# Side-chain swaps in a nanobody modelled against a FabA/FabZ dehydratase

The target was a bacterial beta-hydroxyacyl-(acyl-carrier-protein) dehydratase, FabA/FabZ.

Target sequence, possibly one domain of the protein: MDPLKQALELLPHGPEFRFLDRLVSLEPGQRGSGEYTVRGDESFLHGHFPGRPLFPGVLLVEAAAQLAGTVAQSDPLLMPLPGLKLTALRSVKILGTARPGEVIHLEARITGRMGNLVQAEGTARVNGEPRSSRGNGSCERKGGDARRVDAQRRSSGDSGGVRV

Starting nanobody, numbered sequentially along the chain: QVQLVESGGGLVQPGGSLRLSCAASGFTFSSYIMGWFRQDPGKEREFVAALSADGDRAAYADSVKGRFTISRDNAKNTLYLQMNNPKPEDTAVYYCARLRPGGYYVDSEFYDYWGQGTQVTVSS

The predicted pose of the binder on its target:
């Protein structure tokens, strides 16, 4: 199995909420890059905006977080964490958006782990320009029972960790 | 008292090999993730490799993957770094370190004890 395809299978999201089509590069547990092509038929584009479909800026952040989660769960030393959820966003800046037919290029880097918590930075770019990168944001989510080791992941543009 | 003592450094030719050792004492060695870092003068310590407590899982910096192998012998309380096909850019002081439980093995700030270091020089 292609290691990049194998790592991509770690994403728990179903197709309607999956914003990572493929991995381009992967240093397992450390950093990676990937892509999502805005098709134009995504259900949320009907309402965002009627007659003028634009990929929602908040979903650019989600896409980067999905990549960050994939990178974290591919770690060759640490076991995958059950119930990994996005819990915090820090210093997020949304500088633009993507249109149908455009390819969103994603990058993510793991910046820290503390027990069951994962911190990462991420960016999304279209045509080499940042569209939802930049900034430090935190959003923390916990899942699982009280004795499970649960990871919390988040996406931030360019700097600022997600500490959970 | 926790101690980590590196040995086995020295001069090596490009394409050769060298094996570093780290003798551990003062703690239950088999319970800890251990790491190797390296440092050029005037720079921050750089992650090289980390190894799970039982020795079965390893992570490497991309710059050394495929050339270096981290291993341990828990019966001898010793951590190893096998350096094959070293390059001039691998020249550095190499440090053995113990990871705080739950810490991120790539980040040197999560390591609570460090050895004194051993110099590795790869001739150009």
């Amino acid at each position: 199995m292609d290691p990049l395809k194998q790592a991509l299978e770690l994403l728990p999201h179903g197709p309607e909420f999956r914003f990572l089509d493929r991995l381009v590069s992967l240093e397992p547990g450390q950093r990676g890059s990937g892509e999502y092509t805005v098709r134009g038929d995504e259900s949320f584009l009907h309402g965002h905006f009627p007659g003028r479909p634009l990929f929602p800026g908040v979903l650019l952040v989600e896409a980067a977080a999905q990549l960050a989660g994939t990178v974290a769960q591919s770690d060759p030393l640490l076991m995958p964490l059950p119930g990994l959820k996005l819990t915090a966003l820090r210093s997020v800046k949304i500088l633009g958006t993507a249109r149908p037919g455009e390819v969103i290029h994603l990058e993510a880097r793991i910046t820290g782990r503390m027990g069951n918590l994962v911190q990462a930075e991420g960016t999304a770019r279209v045509n080499g320009e940042p569209r939802s990168s930049r900034g430090n944001g935190s959003c923390e989510r916990k899942g699982g029972d009280a004795r499970r080791v649960d990871a919390q992941r988040r996406s931030s543009g360019d700097s600022g960790g997600v500490r959970v | 008292q926790v101690q980590l003592v590196e040995s086995g450094g020295g001069l090596v030719q490009p394409g050769g090999s060298l094996r570093l050792s780290c003798a551990a004492s003062g703690f239950t060695f088999s319970s800890y993730i251990m790491g190797w870092f390296r440092q050029d003068p005037g720079k921050e310590r750089e992650f090289v490799a980390a190894l799970s407590a039982d020795g079965d899982r390893a992570a490497y910096a991309d710059s050394v993957k495929g050339r270096f192998t981290i291993s341990r012998d828990n019966a001898k309380n010793t951590l190893y770094l096998q350096m094959n096909n070293p390059k001039p850019e691998d020249t550095a002081v190499y440090y053995c370190a113990r990871l705080r439980p739950g810490g991120y093995y790539v980040d040197s700030e999560f390591y609570d004890y460090w050895g004194q270091g051993t110099q590795v020089t790869v001739s150009s």

All structures and changes in binding described here were computed, and none was measured.

## CDR3 at target Gln30 and Met114

The first design swapped binder Val106 to Arg and Phe110 to Val, both in CDR3. Val106 had rested against target Gln30, and Phe110 against target Met114. The pair was favored by the calculation and became the parent sequence, the basis for further swaps. Arg106 kept the contact with Gln30 and added a hydrogen bond, while Val110 made no lasting contact. Elsewhere, binder Ile33, Asp62 and Tyr104 lost their packing with target Leu77, Glu27 and Ile110, respectively. Arginine may suit the glutamine amide better than valine does, but neither swap was tested alone.

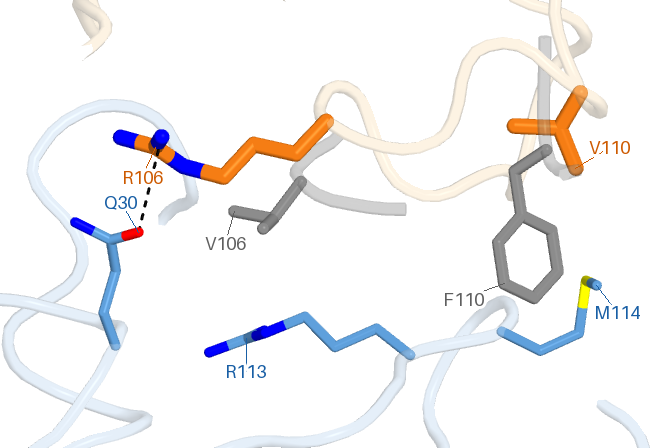
Binder Val106 to Arg and Phe110 to Val, with old side chains in gray, new ones in orange, and target Gln30, Arg113 and Met114 in blue. Only one of the repeated predictions is pictured each time, with dashes for its possible hydrogen bonds; the text follows the consensus of the predictions, so the two can differ.

## The target loop from Asp75 to Met79

The next design combined binder Arg57 to Lys, in CDR2, with Arg106 to Ser. Arg57 had hydrogen-bonded to the backbone of target Leu77 and Leu78 and lain against Leu77 and Met79, while Arg106 had bonded to target Gln30. The combination was computed to be strongly unfavorable and was dropped. No reliable binding pose emerged. Lysine lacks arginine's broad array of hydrogen-bond donors and serine lacks its reach, so either swap could have been responsible.

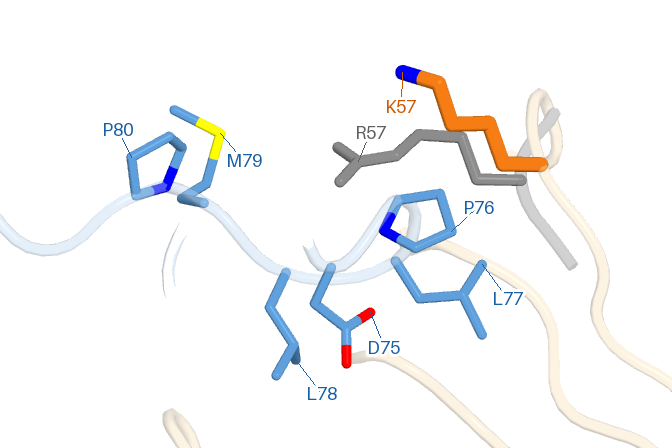
Binder Arg57 to Lys beside target residues Asp75 to Pro80.

Binder Arg57 to Lys was then paired with Tyr105 to Arg. Both original residues had engaged the same target loop, Arg57 at its backbone and Tyr105 through a hydrogen bond to Asp75 and packing with Asp75, Leu77 and Leu78. The calculation strongly disfavored this design, and the parent sequence stayed. The nanobody could not be placed with confidence. Arginine might in principle pair with Asp75, but it may have been a poor substitute for a ring beside the leucines. Lys57 may also have contributed.

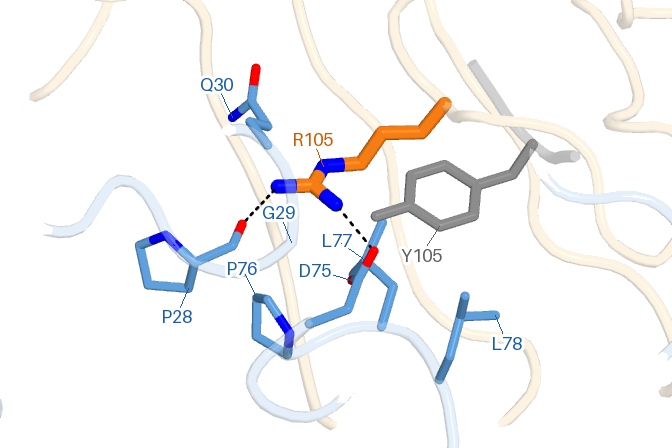
Binder Tyr105 to Arg with target Gln30, Asp75, Pro76, Leu77 and Leu78.

Another design swapped binder Tyr105 to Ile and Arg106 to Ser, replacing the hydrogen-bond partners of target Asp75 and Gln30. It was computed to be highly unfavorable and was set aside. Without a dependable pose, new contacts could not be assigned. Isoleucine preserved hydrophobic character at position 105, so the loss may reflect the missing ring, the missing hydrogen bonds or both.

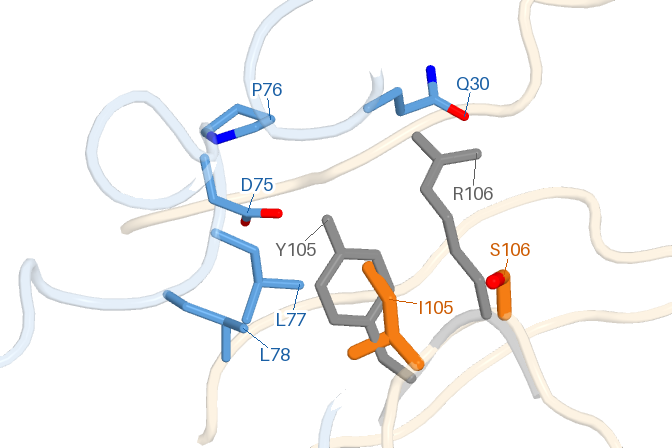
Binder Tyr105 to Ile and Arg106 to Ser, overlaid on the parent pose, with target Gln30 and Asp75 to Leu78.

## The target strand at Arg113 and its neighboring loops

Binder Tyr104 to Asn was tested together with Glu109 to Asp. Tyr104 had leaned on target Arg113, whereas Glu109 had no persistent partner. The design was strongly disfavored by the calculation and was not kept. Its binding mode was left uncertain. Removing an aromatic surface from Arg113 seems the likelier cause, although an indirect effect of Asp109 could not be excluded.

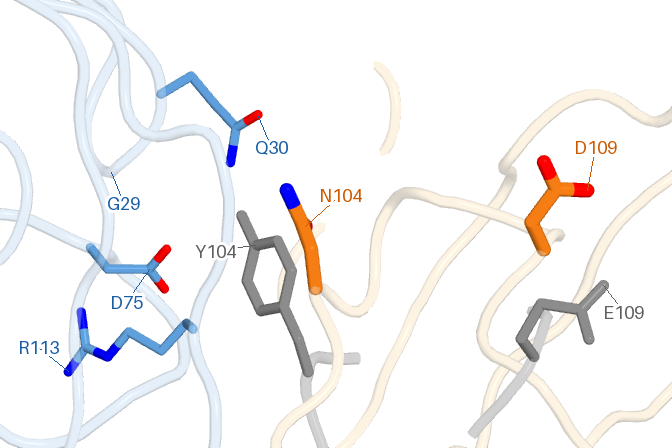
Binder Tyr104 to Asn and Glu109 to Asp with target Gly29, Gln30, Asp75 and Arg113.

The following design swapped binder Ala59 to Ile and Gly102 to Met. Ala59 had touched target Leu77, and Gly102 had shared a backbone-to-backbone hydrogen bond with target Gly115. Together the swaps were computed to be very unfavorable, leaving the parent sequence in place. No trustworthy complex was obtained. Both put bulky hydrophobic groups where small residues had approached the target, so crowding at either site was plausible.

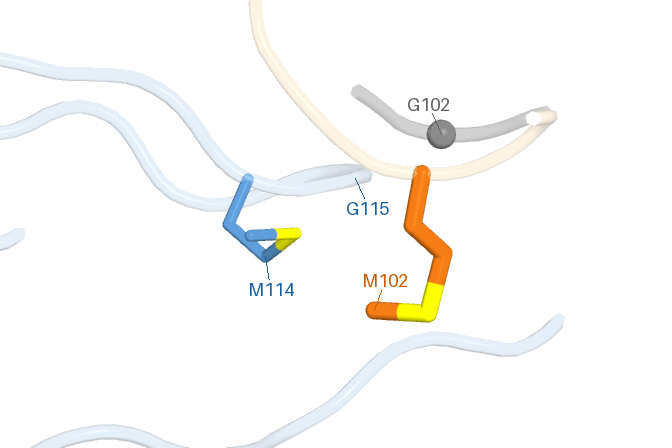
Binder Gly102 to Met, overlaid on the parent pose, near target Met114 and Gly115.

Binder Gly102 to Asp was then made alone, at the residue whose backbone bonded to target Gly115. The calculation favored this swap, and it entered the parent sequence. Asp102 retained the backbone hydrogen bond and also packed against Gly115. A short side chain probably added contact surface, and replacing a flexible glycine may have steadied CDR3. No salt bridge appeared, so there was no clear role for the charge.

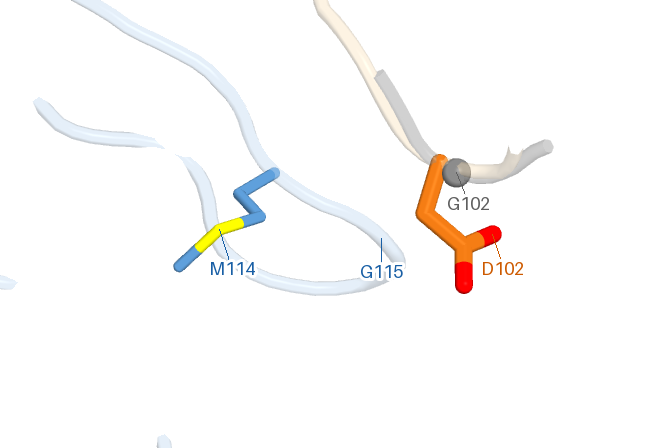
Binder Gly102 to Asp near target Met114 and Gly115.

A single swap of binder Tyr105 to Phe came next. The tyrosine had hydrogen-bonded to target Asp75 and nestled against Asp75, Leu77 and Leu78. This design was computed to be strongly unfavorable and was discarded. The nanobody no longer adopted a well-defined position on the target. Because phenylalanine lacks only the hydroxyl, the result suggested that the bond to Asp75 was important and that a ring alone was insufficient.

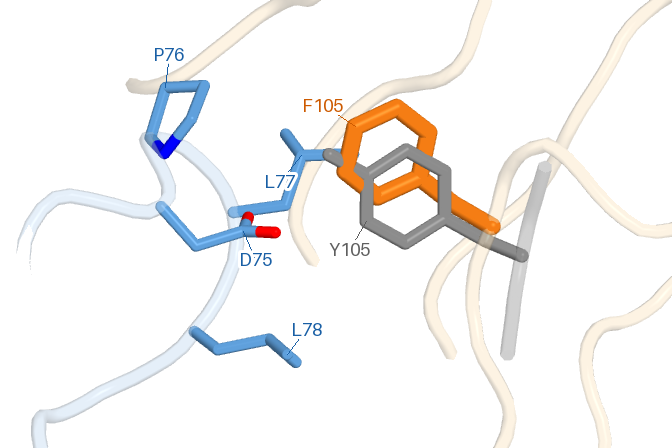
Binder Tyr105 to Phe with target Asp75, Pro76, Leu77 and Leu78.

## CDR2 and the target strand from Ile110 to Arg113

Binder Ala53 to Pro was combined with Tyr104 to Trp. Ala53, in CDR2, had no regular contact with the target, and Tyr104 lay against target Arg113. The design was computed to be favorable, and both swaps joined the parent sequence. Trp104 spread across target Ile110, Thr111, Gly112 and Arg113, and binder Ile33 regained its contact with target Leu77. The larger indole ring probably suited a strand where glycine leaves the backbone accessible. Pro53 made no stable contact but might have shaped CDR2, so the gain could not be assigned to tryptophan alone.

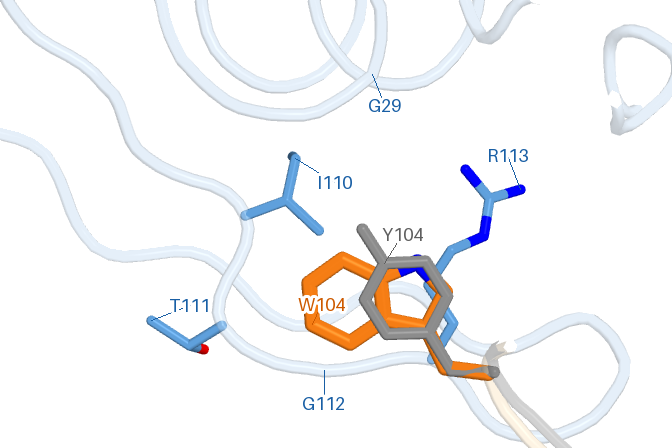
Binder Tyr104 to Trp with target Gly29 and Ile110 to Arg113.

The next swap was binder Ala58 to Thr, at a CDR2 residue that only grazed target Pro76 and Leu77. It was computed to be essentially neutral and was not adopted. Threonine brushed the same residues just as lightly, suggesting that its added hydroxyl and methyl groups found little to engage.

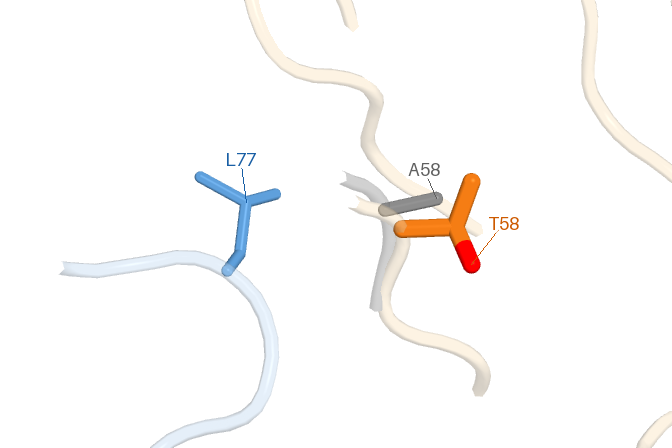
Binder Ala58 to Thr near target Leu77.

Binder Trp104 to Asp was paired with Asp107 to Lys. Trp104 had covered the target strand from Ile110 to Arg113, while Asp107 had no consistent partner. The calculation strongly disfavored the pair, and the parent sequence was retained. Asp104 touched only Arg113, and Lys107 hydrogen-bonded to the backbone of target Thr111. Binder Arg106 exchanged its hydrogen bond to target Gln30 for a salt bridge with target Asp75. These new polar interactions apparently did not make up for the lost aromatic packing.

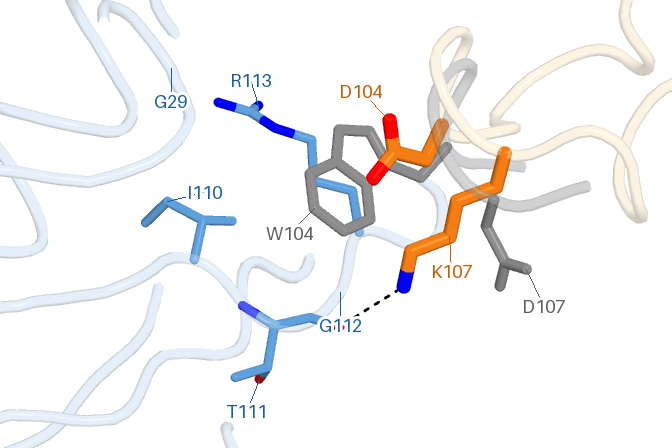
Binder Trp104 to Asp and Asp107 to Lys with target Gly29 and Ile110 to Arg113.

A related design joined binder Ala58 to Thr with Trp104 to Asp, altering both the glancing contact with target Pro76 and Leu77 and the broad contact with the strand. It was computed to be highly unfavorable and was not carried forward. Thr58 stayed at the margin, Asp104 scarcely reached target Arg113, and binder Arg106 again traded its bond to target Gln30 for a salt bridge with Asp75. Since Thr58 alone had been neutral, position 104 was the probable source of the loss.

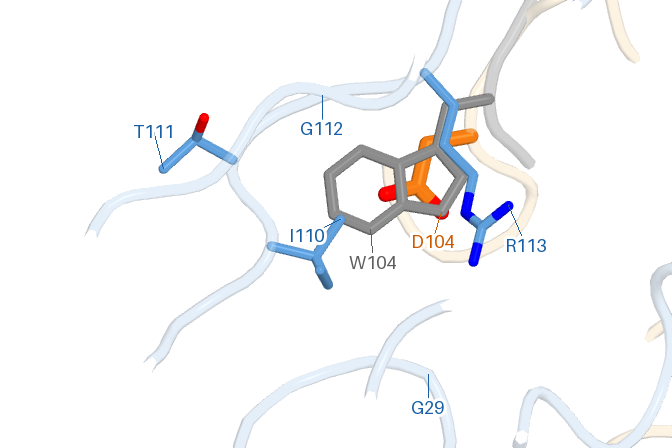
Binder Trp104 to Asp beside target Ile110, Thr111, Gly112 and Arg113.

Binder Trp104 to Asp was also examined by itself, removing the ring that lay along target Ile110 to Arg113. The swap was strongly disfavored by the calculation, and Trp104 remained. This time no credible pose was found. The isolated result supported the inference that a small, charged side chain could not replace the indole surface on this strand.

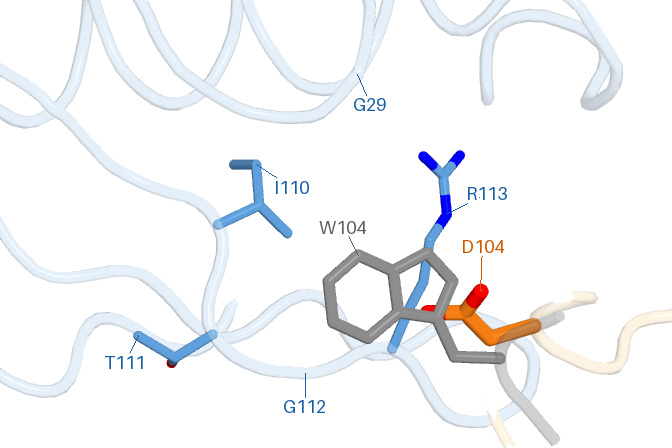
Binder Trp104 to Asp with target Gly29 and the strand from Ile110 to Arg113.

## The CDR2 margin and target Met114 and Gly115

Binder Asp56 to Gly changed a CDR2 residue that had no sustained contact with the target. The calculation was largely indifferent to it, and the parent sequence was unchanged. Gly56 likewise found no partner, so the charge and side chain at this position appeared to matter little.

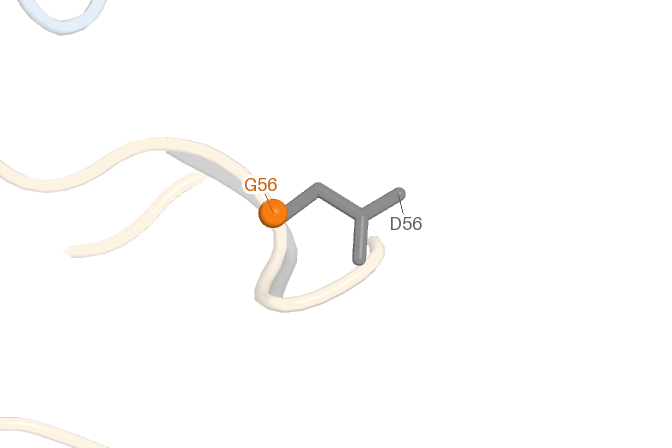
Binder Asp56 to Gly, with no target residue near enough to be drawn.

Binder Leu51 to Ser was tested with Val110 to Phe, which restored the starting residue at 110. Leu51 had lightly touched target Leu77, and Val110 had lacked a steady partner. The design was computed to be about neutral and was not kept. Ser51 remained marginal, binder Ser52 came to rest on Leu77, and Phe110 recovered its contact with target Met114. Either these added contacts were worth little or the two swaps offset each other.

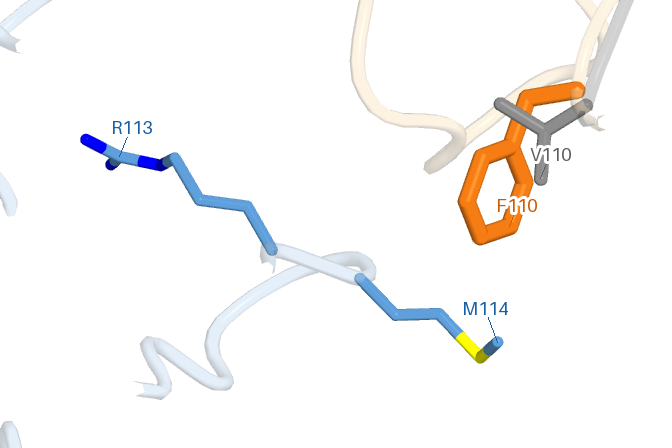
Binder Val110 to Phe near target Arg113 and Met114.

Binder Asp102 to Gly reversed an earlier swap, at a residue that both packed against target Gly115 and bonded to its backbone. The reversal was computed to be strongly unfavorable, so Asp102 stayed. Gly102 kept the hydrogen bond but lost the packing, while binder Arg57 gained a bond to the backbone of target Pro76. The direction agreed with the earlier comparison at this position, but the contacts did not explain the size of the loss. Greater loop flexibility may have contributed.

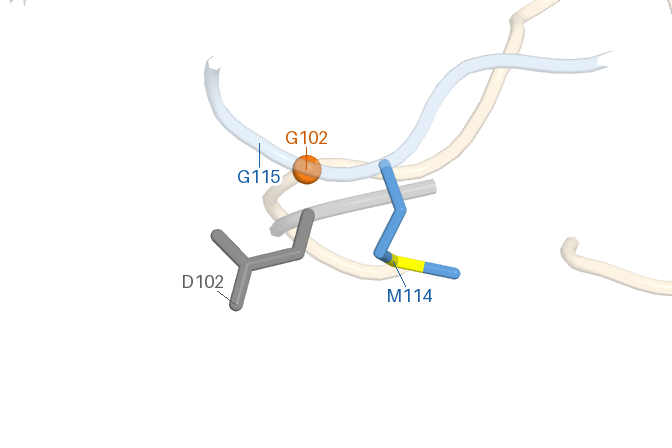
Binder Asp102 to Gly near target Met114 and Gly115.

## The interface as a whole

The best design overall: QVQLVESGGGLVQPGGSLRLSCAASGFTFSSYIMGWFRQDPGKEREFVAALSPDGDRAAYADSVKGRFTISRDNAKNTLYLQMNNPKPEDTAVYYCARLRPDGWYRDSEVYDYWGQGTQVTVSS

This nanobody carried Ala53 to Pro, Gly102 to Asp, Tyr104 to Trp, Val106 to Arg and Phe110 to Val. The calculation strongly favored it over the starting sequence, and its interface was predicted with moderate confidence.

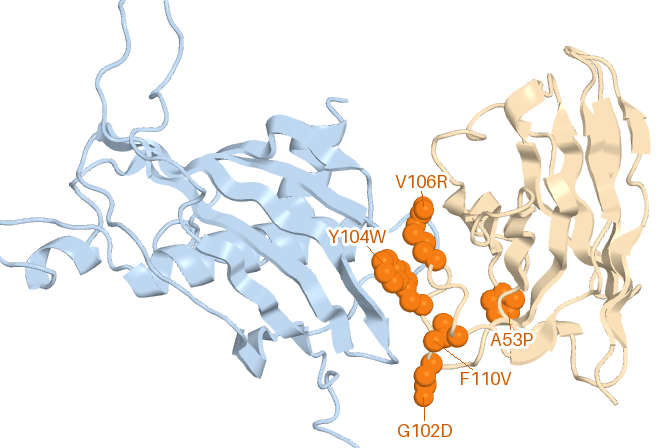
The final complex, with the target in pale blue, the binder in pale orange and side chains that differ from the start as orange spheres.

The predictions favored an interface carried mainly by CDR3. At binder position 104 they preferred a large aromatic residue, with tryptophan spanning target Ile110 to Arg113. At 105 they preferred tyrosine, which offered a hydroxyl to target Asp75 and a ring to Leu77 and Leu78. Aspartate was favored over glycine at 102, against target Gly115. Arginines at binder 106 and 57 hydrogen-bonded to target Gln30 and the backbone of the Asp75 to Leu78 loop, respectively, although neither position was varied alone. Binder Ile33 and Ala59 added nonpolar contact with target Leu77.

The clearest swaps to avoid, according to the predictions, were aspartate at binder 104, phenylalanine at 105 and glycine at 102. Shortening either arginine, or adding hydrophobic bulk at 59 and 102, was disfavored in paired swaps, while the changes tried at 56 and 58 offered no computed gain.